Interviewer: The target is an ATP-dependent DNA ligase family profile domain-containing protein from a Myxococcota bacterium: MNTPMLLKNFEDTPVRYPLWVERKHDGIRAVVLVDEAGRGTAWSRYGRPLPAAQGIADQVAATMGPGHVVDGELDAGSWGLTQSAIKRKDPAGLVYRPWDALTLSEWTAGLSEAHLMKRRARLDVLRGVPGVEVVDGLLVLNEAALGVCFTDAIERKFEGVVIKDLHAPYVCGVRSGMWQKLKMGRREEW

The starting binder is a nanobody, numbered sequentially along its chain: QVQLQESGGGLVQPGGSLRLSCAASGSISNILARGWYRQAPGKQREPVAISMGSSYTNYAEPVKGRFTISRDNAQNKVYLQMNSLKPEDTAVYYCWLLDENEDKDSWGQGTQVTVSS

Predicted complex (target, then binder):
Amino acid sequence: MNTPMLLKNFEDTPVRYPLWVERKHDGIRAVVLVDEAGRGTAWSRYGRPLPAAQGIADQVAATMGPGHVVDGELDAGSWGLTQSAIKRKDPAGLVYRPWDALTLSEWTAGLSEAHLMKRRARLDVLRGVPGVEVVDGLLVLNEAALGVCFTDAIERKFEGVVIKDLHAPYVCGVRSGMWQKLKMGRREEW
Amino acid sequence: QVQLQESGGGLVQPGGSLRLSCAASGSISNILARGWYRQAPGKQREPVAISMGSSYTNYAEPVKGRFTISRDNAQNKVYLQMNSLKPEDTAVYYCWLLDENEDKDSWGQGTQVTVSS
Repeated sequence: MNTPMLLKNFEDTPVRYPLWVERKHDGIRAVVLVDEAGRGTAWSRYGRPLPAAQGIADQVAATMGPGHVVDGELDAGSWGLTQSAIKRKDPAGLVYRPWDALTLSEWTAGLSEAHLMKRRARLDVLRGVPGVEVVDGLLVLNEAALGVCFTDAIERKFEGVVIKDLHAPYVCGVRSGMWQKLKMGRREEW
Repeated sequence: QVQLQESGGGLVQPGGSLRLSCAASGSISNILARGWYRQAPGKQREPVAISMGSSYTNYAEPVKGRFTISRDNAQNKVYLQMNSLKPEDTAVYYCWLLDENEDKDSWGQGTQVTVSS
């Protein structure tokens, strides 16, 4: 089983503008796989089953149809509450926040060469699905605009922002500099 | 495949205005983002203005307040209204878009804008 693409800490290294910028939630990574028969299952970033999210996986499968893989995170209000819900296999209060999608073919190959916006467009059918809240973002053209997005995210009580290179492929299992996190105060591993 | 054709470039005096137009054709399904880049002599190509969604726009700092991006979705056209032009705006201007049908972004061949007295 492939594993999802990972983030690096923000670095003062060259990035290509424009960048896609999302607010960073404090949840637990979850991959929803919809097989060729149209059956949905939810998996941790390490490939372990997430039974607490089976209802979410069923709704994703019913909406998107067969042959899709959705990448996002589960959130029950805080990291601790989310971890407790997963451990107890308790679906109550659990929200799924997707930010990327691959075809099952692309996931099996470990690579999608589609640009970020094309991959994200696959998520549009999930908008309005109960328990699913697609993560949105903005294209920013420079560091000043990125700073505005970061300040707004902090004021709204998010952990910070995630910045994504618009053109970089999705590569399973890779901690890519093409996806970076920017948090208040320090850099952290994912 | 998506093809982009720019027009409206030319020579203009400082303080003048130009309106660039970009016509998109080919296998267009859903334009997810569109915009304009420019490349001045000896410099890297840089984004100038981007439009996405129903109302989101973003501009490079040197052009903010002077340039306006707009679009005609029915005709698959993108425009750049360029006012109060300065010699520093001299560049080749490129139309750019991301379509749901393509794995990569699409680029026009460029139109020259020269601001000189």

Where does it sit?

Designer: Its CDR2 lies along the target strand spanning L138 to L141. CDR1 and CDR3 meet the helix carrying target M117 and K118, and CDR3 also reaches the loop histidines H115 and H167. All structures and binding effects here are computed, not measured.

Interviewer: What do M52->N in CDR2 and D105->E in CDR3 do together?

Designer: The variant ranks lower, with no reliable binding position. Originally, M52 rests against target W20, M117 and L139, and D105 hydrogen-bonds to target H167. Either edit could be responsible.

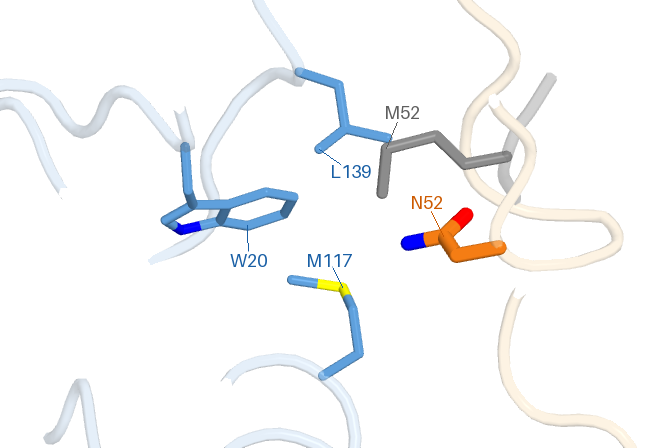
M52->N near target W20, M117 and L139, with the old side chain gray, the new one orange and target residues blue. Throughout, dashed lines are the polar contacts of just the one model drawn; a bond that most other predictions lack is treated as absent in the text.

Interviewer: And N58->S in CDR2?

Designer: Computed binding goes up, and this becomes the working design. Serine keeps the contact with target L141, while neighboring Y59 gains a backbone hydrogen bond to target N142. The smaller side chain may let CDR2 settle closer.

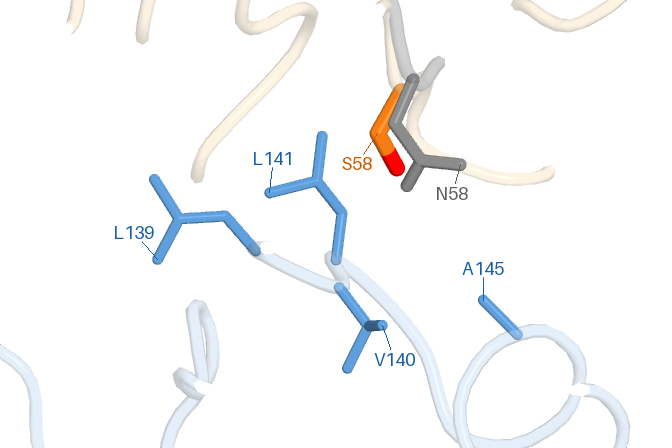
N58->S beside target L139, V140 and L141.

Interviewer: What about D103->E in CDR3?

Designer: It is expected to be a weaker binder. Aspartate touches target A114, pairs backbones with H115 and forms a salt bridge with K118; glutamate only grazes H115. The charge is unchanged, so the extra length probably spoils the fit.

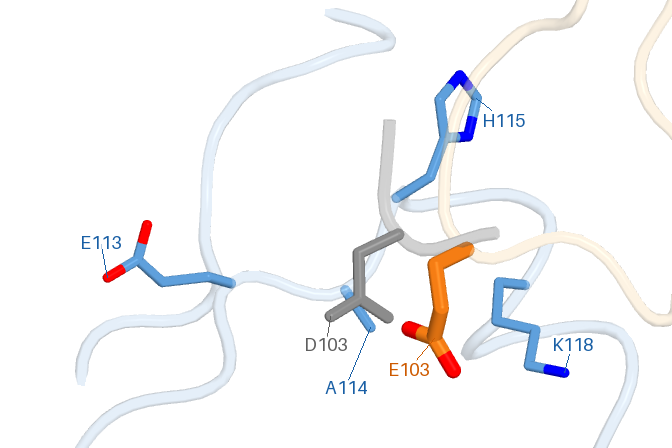
D103->E near target A114, H115 and K118.

Interviewer: Next door, E102->V?

Designer: That ranks far lower. The backbone hydrogen bond to target H115 survives and binder E100 gains one to target K118, but binder L98 loses target L166. A branched, uncharged residue may shift the loop.

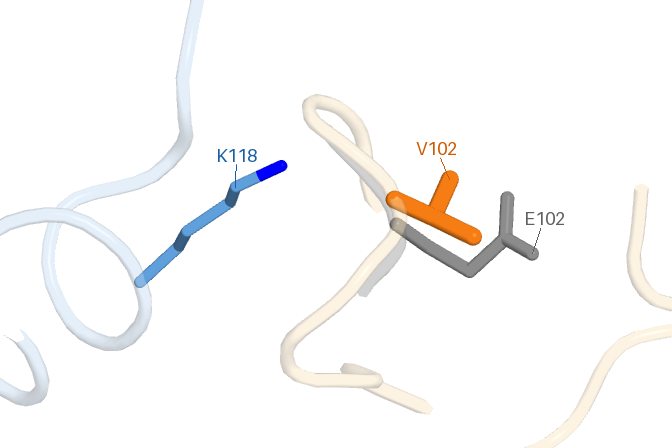
E102->V with target K118.

Interviewer: How does L32->V in CDR1 fare?

Designer: It is computed to be strongly unfavorable. Leucine nestles against target M117 and A121, whereas the valine variant cannot be placed with confidence. Valine is plausibly too short to reach that hydrophobic patch.

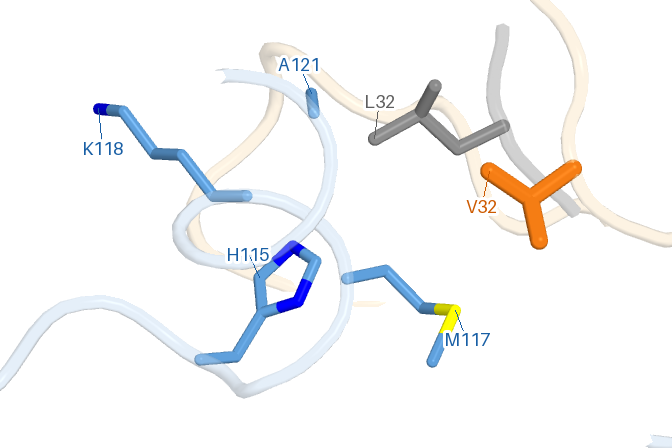
L32->V near target M117, K118 and A121.

Interviewer: And L98->F in CDR3?

Designer: Computed binding drops sharply. Leucine touches target H115, M117 and L166; phenylalanine trades L166 for K118. Binder W96 loses L166 too, and Y59 loses its bond to target N142, suggesting that the bulky ring displaces the binder.

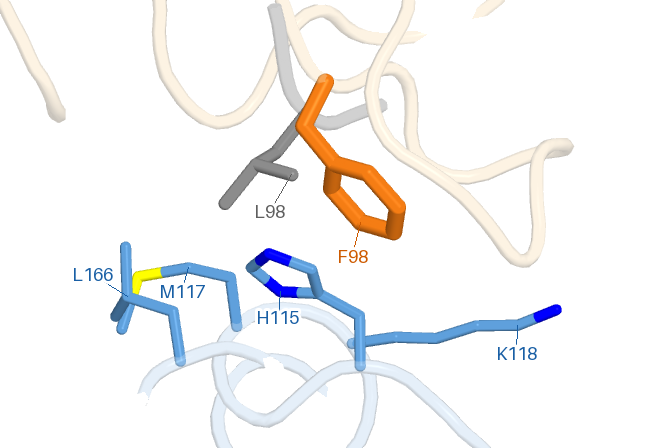
L98->F among target H115, M117, K118 and L166.

Interviewer: What of Y59->W in CDR2 with D105->R?

Designer: The pair ranks much lower and yields no dependable complex. Beforehand, Y59 bonds through its backbone to target N142, and D105 bonds to target H167. Added bulk and reversed charge are both possible causes.

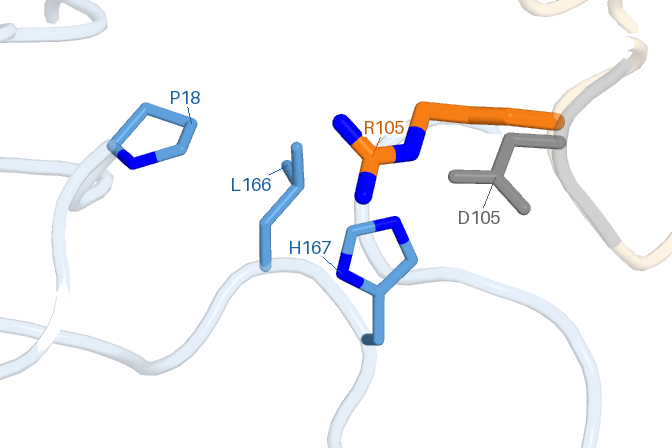
D105->R, laid onto the earlier pose, near target P18, L166 and H167.

Interviewer: Back at position 58, S58->D?

Designer: A much weaker binder is expected. Serine sits against target L141, but with aspartate the docking becomes uncertain. Burying a charge beside a leucine is probably costly.

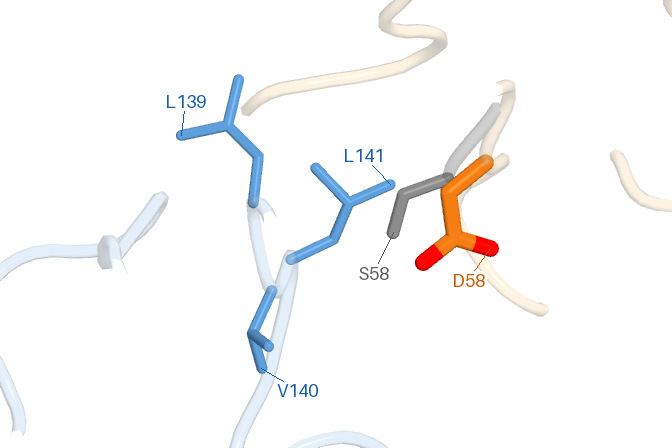
S58->D beside target L139, V140 and L141.

Interviewer: And E102->S?

Designer: It ranks lower. The backbone bond to target H115 again persists, yet binder Y59, L98 and E100 lose target N142, L166 and A121, respectively. Glutamate may support the interface indirectly.

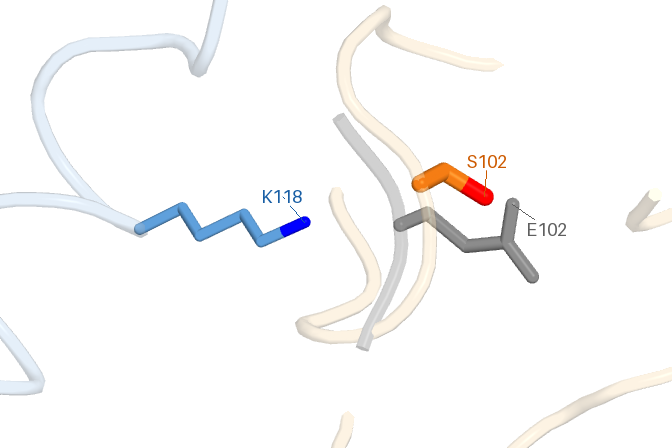
E102->S with target K118.

Interviewer: What happens with M52->Q?

Designer: The edit is computed to be favorable and joins the working design. Methionine's contacts with target W20 and L139 give way to hydrogen bonds with the backbone of G137 and L139, and binder A33 now meets target M117. Glutamine seems to offer similar reach plus an amide suited to exposed backbone.

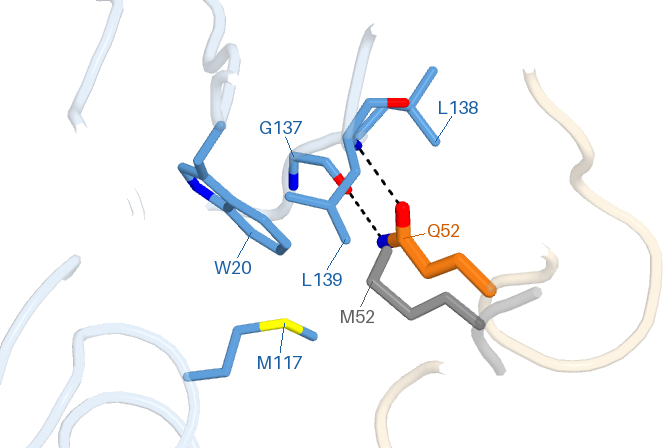
M52->Q near target W20, M117, G137 and L139.

Interviewer: How about E100->L in CDR3?

Designer: Computed binding falls a long way. Glutamate leans on target A121, while leucine only skims M117, A121 and D124. Binder A33 loses target M117, and W96 and L98 lose target L166, so the surrounding fit apparently loosens.

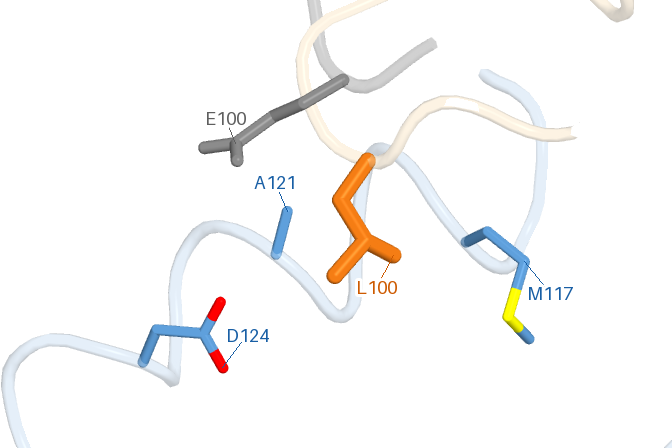
E100->L near target M117, A121 and D124.

Interviewer: What does E102->V do now that Q52 is present?

Designer: It ranks lower here too. Glutamate only brushes target H115 and K118 in this background, and valine only K118. Binder A33 and W96 lose their contacts with target M117 and L166, though such faint direct contacts explain little.

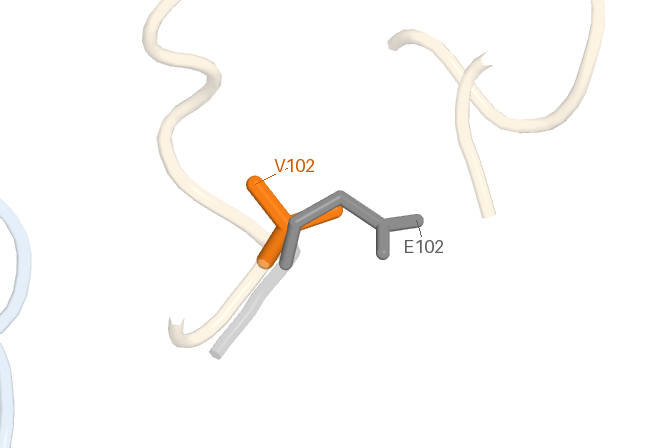
E102->V, with no target residue close enough to be drawn.

Interviewer: And I50->N in CDR2 with E102->K?

Designer: Together they are computed to be highly unfavorable, and the binder docks differently. I50 lies against target P18 and L141, whereas asparagine touches L138 and bonds to the G137 backbone. Binder K102 finds no lasting partner. The two effects cannot be separated.

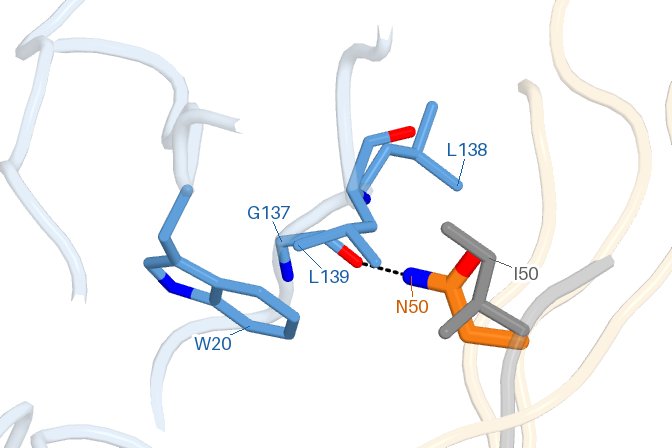
I50->N, with the old binder laid onto the new pose, near target W20, G137, L138 and L139.

Interviewer: What about Y59->L with D103->S?

Designer: This variant ranks far lower. Position 59 gives up its backbone bond to target N142, and position 103 swaps its salt bridge with target K118 for a faint touch. Either loss could matter.

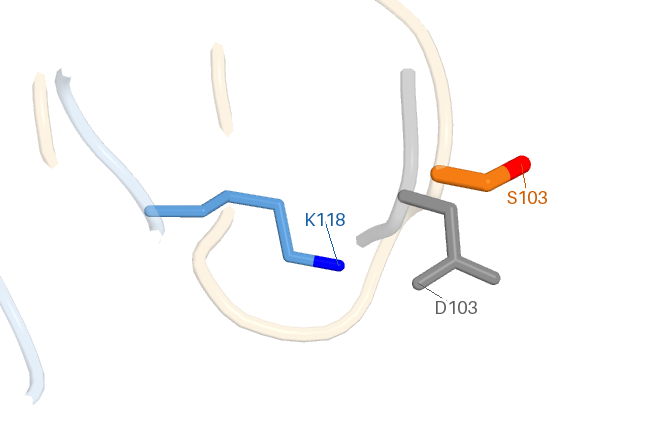
D103->S with target K118.

Interviewer: And N30->R in CDR1 with S54->N in CDR2?

Designer: The pair is expected to give a stronger binder, and both enter the working design. Neither original residue holds a consistent contact, nor does N54, but R30 forms a salt bridge with target D124. That likely outweighs binder Y56 and E100 easing off target L139 and A121, although no variant isolates it.

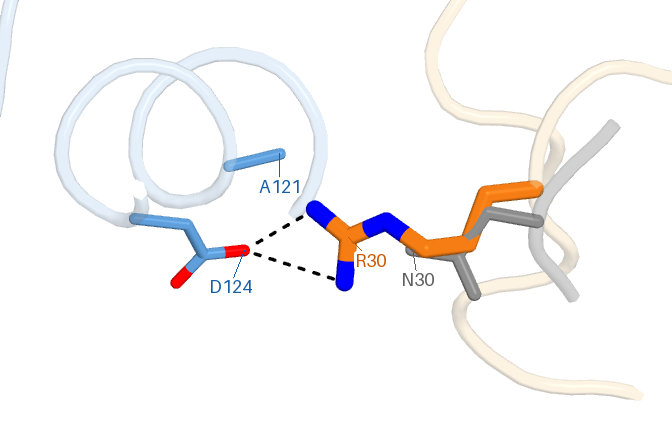
N30->R near target A121 and D124.

Interviewer: How do A33->Y in CDR1 and D105->S fare?

Designer: Computed binding goes down steeply, leaving no trustworthy placement. Tyrosine may crowd target M117 where alanine fits, or serine may fail to replace aspartate's bond to target H167.

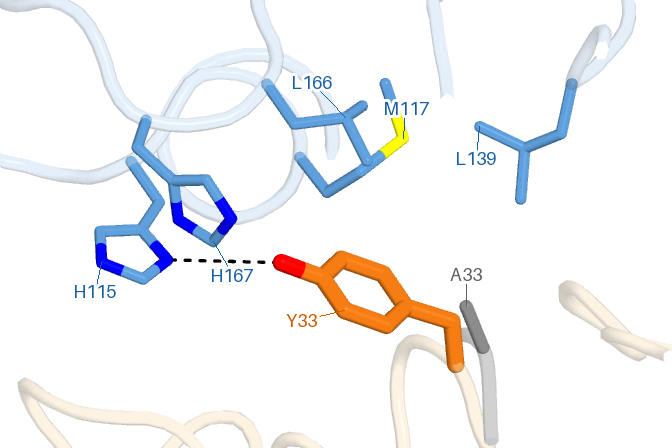
A33->Y near target H115, M117, L139 and L166.

Interviewer: And S58->P?

Designer: It ranks lower. Proline still touches target L141 but loses serine's hydrogen bond to that residue's backbone, as fits a residue unable to donate one. Binder Y59 and Q52 also lose bonds to target N142 and G137, despite a new one from D99 to target H115.

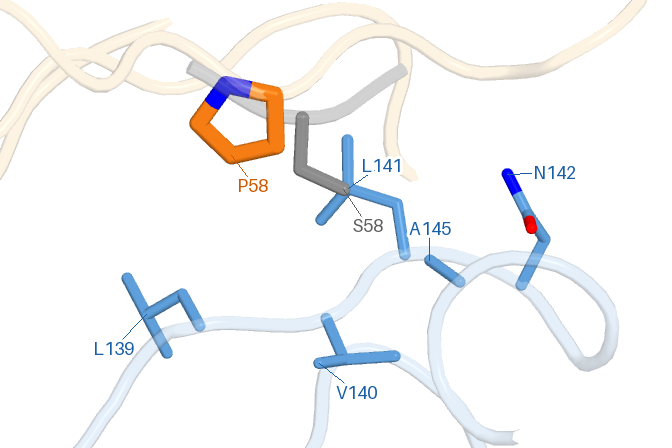
S58->P beside target L139, L141 and N142.

Interviewer: What does Y56->R in CDR2 do?

Designer: Computed binding is about unchanged, so the working design keeps tyrosine. Both residues touch target L138, but the backbone partner switches from target L139 to G137. Binder S58 shifts its bond from target L141 to L139, and E61 gains target A144 while Y59 loses N142. Gains and losses seem to cancel.

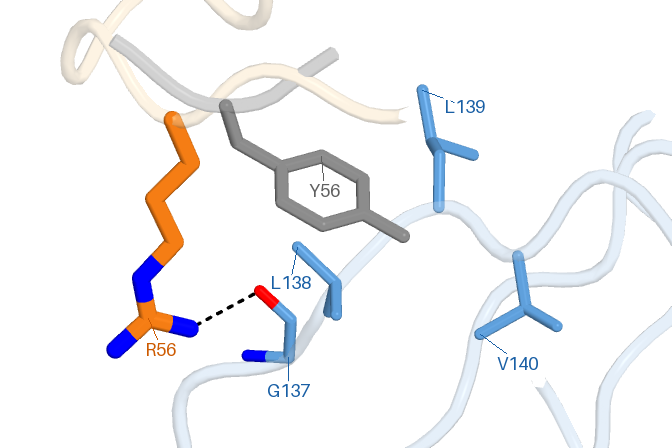
Y56->R near target G137, L138 and L139.

Interviewer: Which design is best overall?

Designer: The one carrying N30->R, M52->Q, S54->N and N58->S. It ranks far above the start and has a confidently predicted interface: QVQLQESGGGLVQPGGSLRLSCAASGSISRILARGWYRQAPGKQREPVAISQGNSYTSYAEPVKGRFTISRDNAQNKVYLQMNSLKPEDTAVYYCWLLDENEDKDSWGQGTQVTVSS

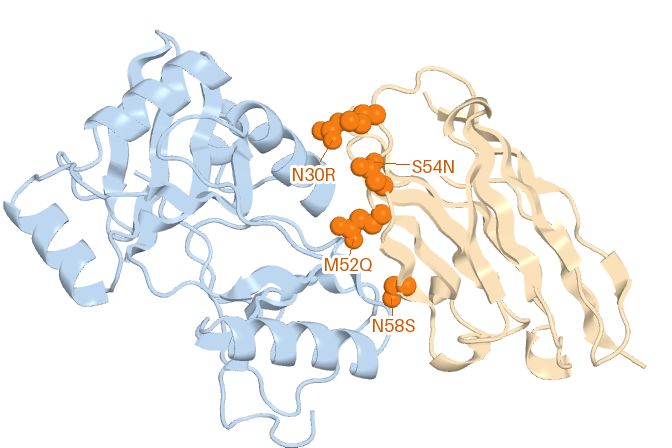
The final complex, with the target pale blue, the binder pale orange and side chains that differ from the start as orange spheres.

Interviewer: So what does this target want from a binder?

Designer: Along the target's G137 to N142 stretch, the predictions favor hydrogen bonds, chiefly to its backbone: a long amide at binder position 52, a small neutral donor at 58, and tyrosine or arginine at 56. Binder I50 adds hydrophobic contact there.

Around target M117, they favor close-fitting aliphatic side chains, with leucines at 32 and 98 beside A33. At the edges they favor complementary charge, with D103 facing target K118 and probably R30 facing target D124. The bond from D105 to target H167 looks worth keeping, though that position only changes alongside others.

The predictions argue against shortening L32, enlarging L98, lengthening D103, or putting aspartate or proline at 58. They also favor retaining E100 and E102, whose modest direct contacts understate how much computed binding suffers when they are replaced.